Biochemist: The target is a Dps family DNA-binding stress response protein from Mycoplasmatota: MEINLNRYFANLNTLFYNVLNYHWNVTGGLFLTLHKLYNEQYDFLFEKIDVLAEIMKSKGEFPVARFDQFKKLSDLETKESKNYKARTTIEELIKQFEFMNELTLEYGKISGDDLALVDYFTEMNQFFNKQLYFLRQFLK

The starting minibinder is: SRLGEALRLSDAVEDKAERLGGISPADYDRAMEAMHEFDEALVPASEEARRDGLDFLDFFDFDSDTPAERRARRAFRRAMRELRPLLDSDQ

Structural biologist: All structures and binding effects here are computed, not measured.

Biochemist: What does G21P/A26R/D52R do to the binder's affinity?

Structural biologist: None of these binder residues steadily touches the target, and predicted affinity holds steady. The replacements make no lasting contact either, so the start remains the working design.

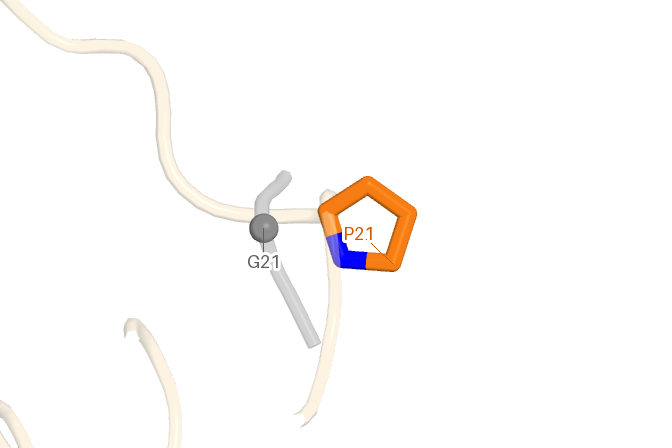
The G21P site has no target residue near enough to draw; close-ups show old side chains in gray, new ones in orange and target residues in blue. Here and below, any dashes link polar atoms that lie close in one sampled model; the discussion ignores those that don't recur across predictions.

Biochemist: Loop residue D55 grazes target Y133 and F134. Is D55E good or bad for binding?

Structural biologist: Neither, as predicted. The longer glutamate packs against Y133, but binder E40 loses target L32. It isn't kept.

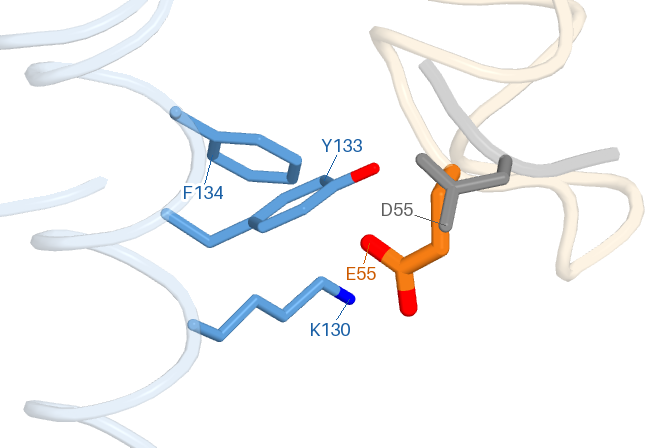
D55E beside target K130, Y133 and F134.

Biochemist: How does L7I/D39V/L57Y alter the interaction?

Structural biologist: Binder L7 rests on target G29 and R87, and L57 on target Q137. Binder D39 hydrogen-bonds to the target's F31–T33 backbone and T33 side chain. The predicted interaction is greatly diminished, with no reliable pose. Valine cannot form those bonds, a plausible cause, though three residues change together.

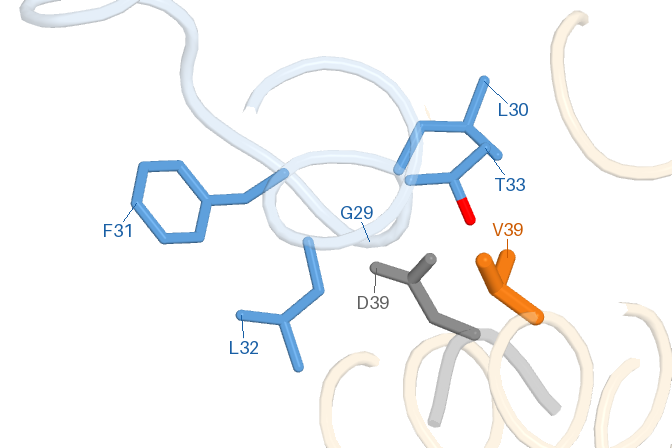
D39V with target G29 through T33.

Biochemist: Would D11E/D55E/F60A make a stronger or weaker binder?

Structural biologist: Binder D11 barely reaches target R87, D55 brushes Y133 and F134, and F60 has no steady partner. The prediction is much stronger, and this becomes the working design. E11 hydrogen-bonds to the backbone of target A86 and R87, while A60 packs against target Q137 and K140 and bonds to Q137 through its backbone. E55 holds no contact. Longer reach at 11 and less bulk at 60 may both help, but neither is isolated.

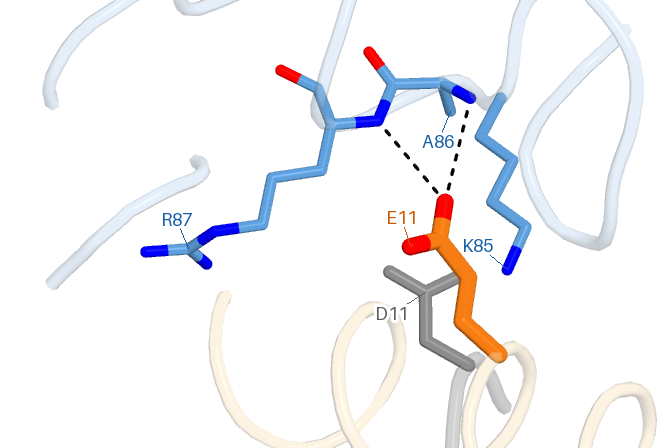
D11E near target K85, A86 and R87.

Biochemist: Binder E40, in helix 2, now only skims target L32. Does E40D improve binding?

Structural biologist: No, predicted binding is far worse. Aspartate skims L32 too, while binder A60 loses its Q137 bond and K140 packing. The local contacts don't explain it; aspartate's poorer fit in helices might.

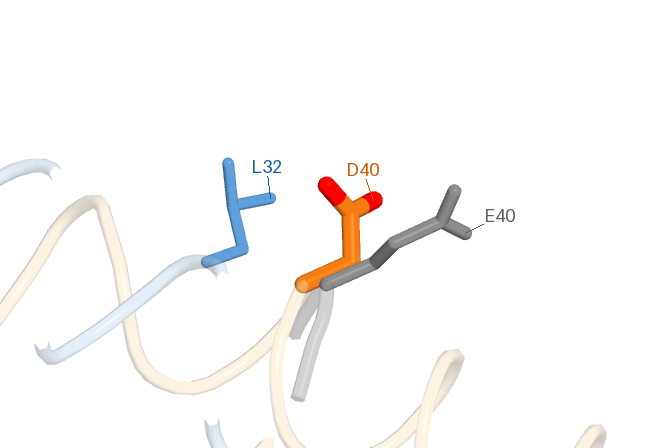
E40D next to target L32.

Biochemist: Binder A49 lies against target F134. How would you describe the impact of A49G?

Structural biologist: Strongly negative, by prediction. Glycine loses that contact, and binder V43 comes off target T33. Removing the methyl group probably costs both nonpolar packing and helix stability.

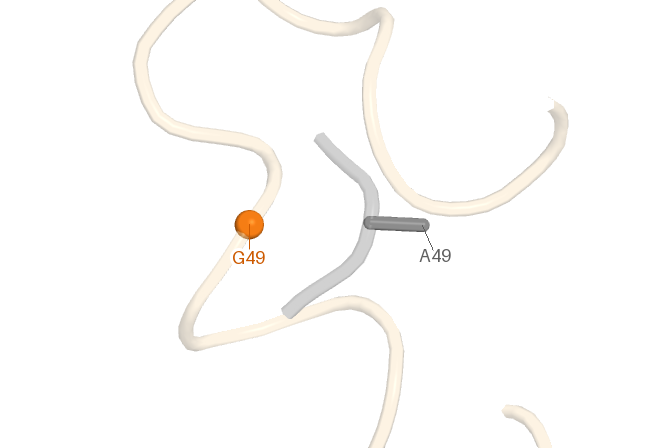
A49G, with the old binder laid onto the new pose and no target residue close enough to draw.

Biochemist: What does H36F/L42A/S46H do to affinity?

Structural biologist: Binder L42 sits on target T33, while H36 and S46 lightly touch L32 and T33, respectively. Predicted affinity falls. F36 and H46 now pack against those partners, but A42 barely reaches T33, and binder A60 loses its Q137 bond. The added bulk may not compensate for the missing leucine.

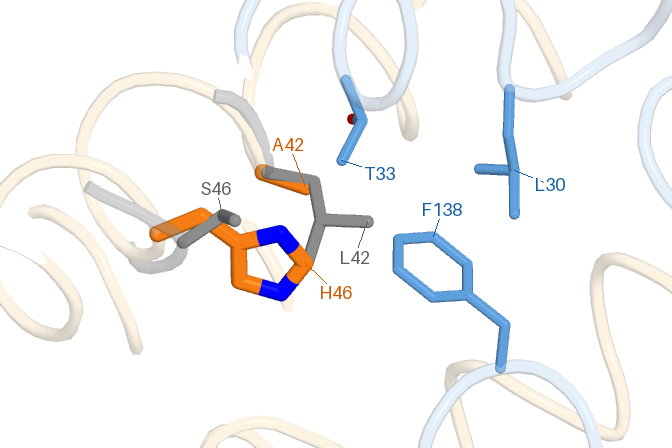
L42A and S46H with target L30, T33 and F138.

Biochemist: In helix 1, binder L3 contacts target Q137 and F138. Good or bad: L3F?

Structural biologist: Very bad, in the model. Phenylalanine keeps F138 but trades Q137 for target L30, and binder D39 loses one bond to T33. The ring may be too bulky to preserve the fit.

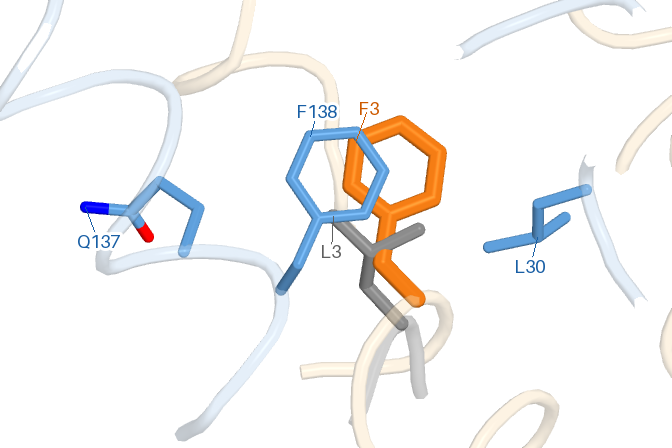
L3F among target L30, Q137 and F138.

Biochemist: How does L7I/D39S/R50M alter the interaction?

Structural biologist: Binder L7 touches target L30 and R87, and D39 holds the F31–T33 backbone. Binder R50 packs against target L37 and F134 and forms a salt bridge with target E40. The computed interaction is sharply diminished. I7 swaps R87 for F138, S39 retains several hydrogen bonds but misses F31, and M50 loses the salt bridge. Either lost charge could matter.

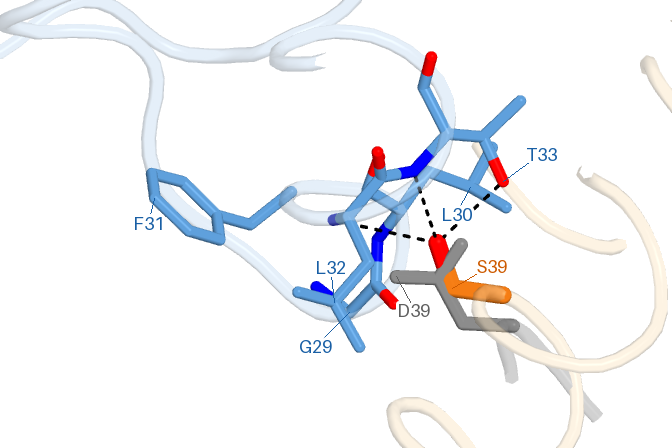
D39S with target G29 through T33.

Biochemist: Binder L57 bonds to target Y133 through its backbone. Stronger or weaker with L57S?

Structural biologist: Predicted stronger, so it joins the working design. Serine keeps that bond; elsewhere, binder L7 gains target F138 and M35 loses target L30. The leucine side chain had no steady partner, so a small polar residue may suit this loop better.

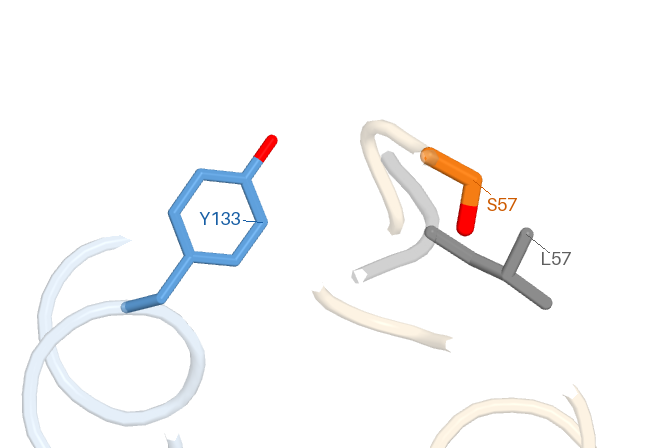
L57S beside target Y133.

Biochemist: Does L7P/H36Y/D58E improve binding?

Structural biologist: Binder L7 nestles against target L30, R87 and F138, H36 grazes L32, and D58 forms a salt bridge with K140. Predicted binding is much worse, and no trustworthy pose emerges. Proline probably disrupts helix 1, though the other replacements may contribute.

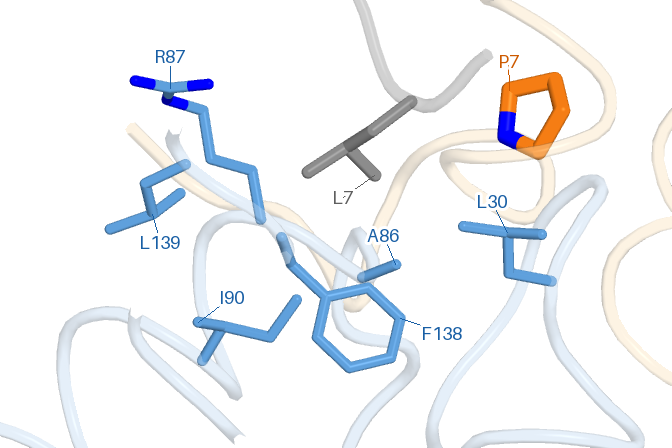
L7P, with the variant laid onto the earlier design's pose, near target L30, A86, R87, I90, F138 and L139.

Biochemist: What is the impact of L3M/M35L/D39M?

Structural biologist: Binder L3 meets target Q137 and F138, M35 meets G29, and D39 bonds along F31–T33. The predicted impact is severely negative. M3 keeps its partners and L35 moves to L30, but M39 only packs, against T33 and F138. The pose shifts, breaking the links from binder E11 and D15 to target K85–R87. Losing the aspartate's hydrogen bonds is the likeliest explanation.

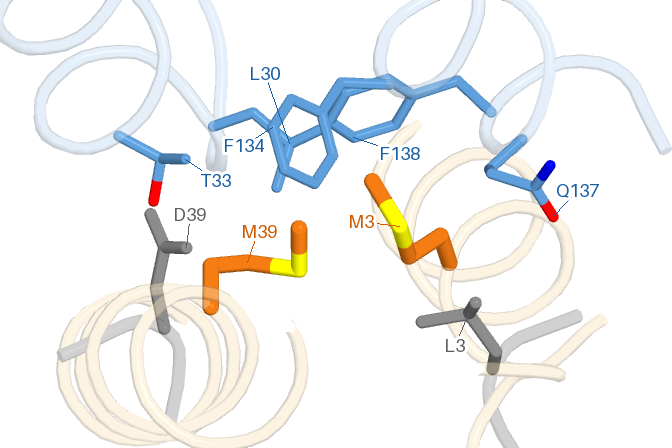
D39M and L3M, with the old binder laid onto the new pose, near target L30, T33, F134, Q137 and F138.

Biochemist: What does D27N/D39E/L42F do to affinity?

Structural biologist: Binder D27 has no steady contact, D39 grips target F31–T33, and L42 leans on T33. Modelled affinity drops. N27 stays free, F42 still contacts T33, and E39 keeps most of the bonds, but binder L3 loses target Q137 and L7 loses R87. Helix 1 may sit less well.

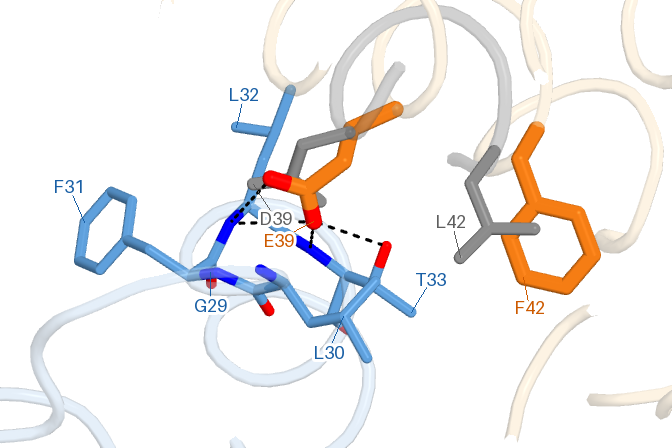
D39E and L42F with target G29 through T33.

Biochemist: And D39E alone, at that same backbone site: good or bad?

Structural biologist: Very bad by prediction, more so than the triple replacement. Glutamate still bonds to F31–T33, but its own backbone bond to T33 goes. Binder F38 leaves target L30, and E11 exchanges its bonds to the target backbone for a salt bridge with R87. Even with the charge preserved, one extra methylene seems to upset the spacing.

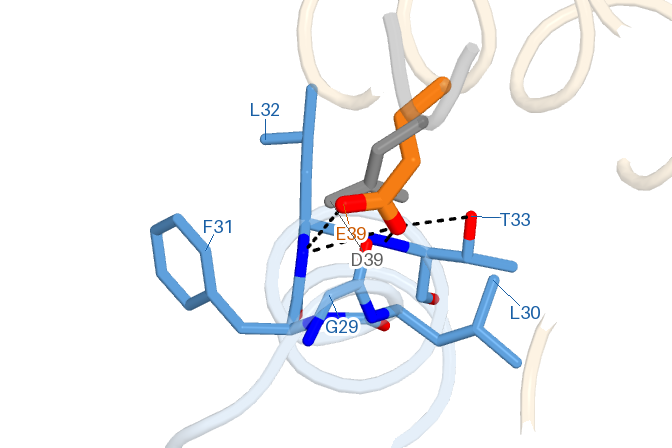
D39E with target G29 through T33.

Biochemist: Binder S1 packs against target K140 and bonds to its backbone. How does S1N alter the interaction?

Structural biologist: It is predicted to weaken. Asparagine keeps the packing without the bond, while binder F59 loses target F134 and A60 loses K140. The larger side chain may unsettle that neighboring loop.

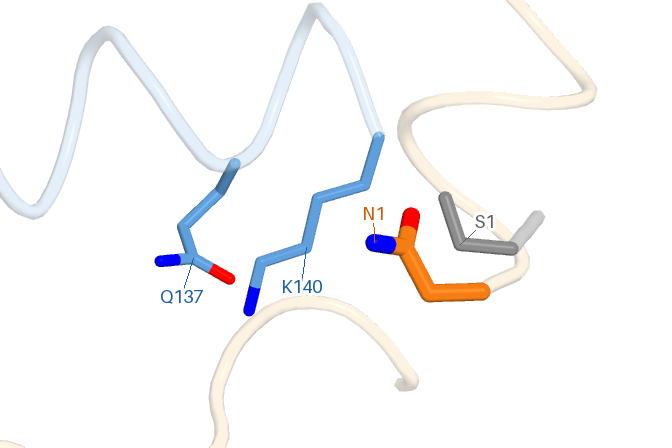
S1N near target Q137 and K140.

Biochemist: Stronger or weaker with G4A/E14D/E47D?

Structural biologist: Binder G4 brushes target Q137, F138 and K140, E14 brushes G28 and G29, and E47 lies near the like-charged target E40. Predicted binding is comparable to before. A4 gains target L139, D14 grazes G28, and D47 pairs with target K36 while staying near E40. Binder L7 and V43 lose packing, perhaps offsetting those gains. The working design stays.

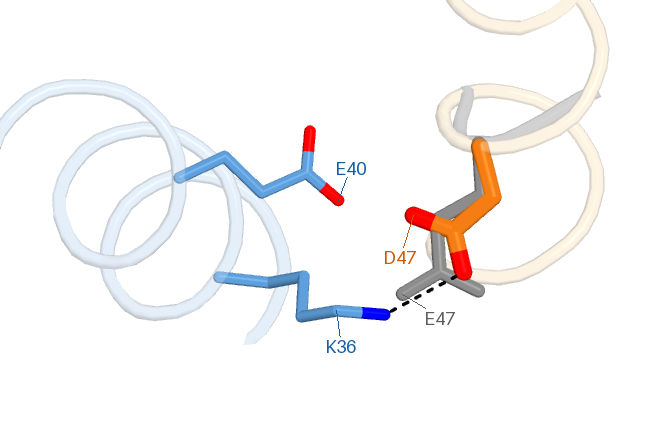
E47D with target K36 and E40.

Biochemist: Which design is best overall?

Structural biologist: The one carrying D11E/D55E/L57S/F60A, predicted to bind far better than the start: SRLGEALRLSEAVEDKAERLGGISPADYDRAMEAMHEFDEALVPASEEARRDGLEFSDFADFDSDTPAERRARRAFRRAMRELRPLLDSDQ

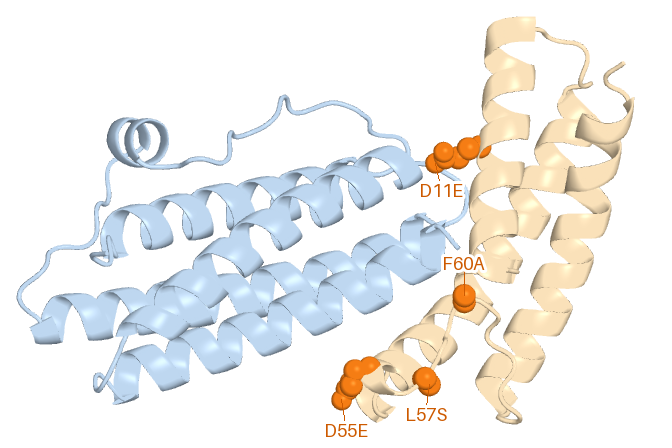
The final complex, with the target pale blue, the binder pale orange and side chains that differ from the start as orange spheres.

Biochemist: What does this target want from a binder?

Structural biologist: The predictions favor aspartate at binder position 39, bonding to the target's F31–T33 backbone; every variant replacing it fares worse. They favor leucines at 3 and 7 near target F138, alanine at 49, and small residues at 1 and 57. The best design also has E11 reaching the target's A86–R87 backbone, R50 pairing with target E40, and A60 against target Q137 and K140, though none is tested alone.

They argue against a ring at binder position 3, glycine at 49, aspartate at 40, glutamate at 39 and probably proline in helix 1. A new contact appears to be worth little if it disturbs those already in place.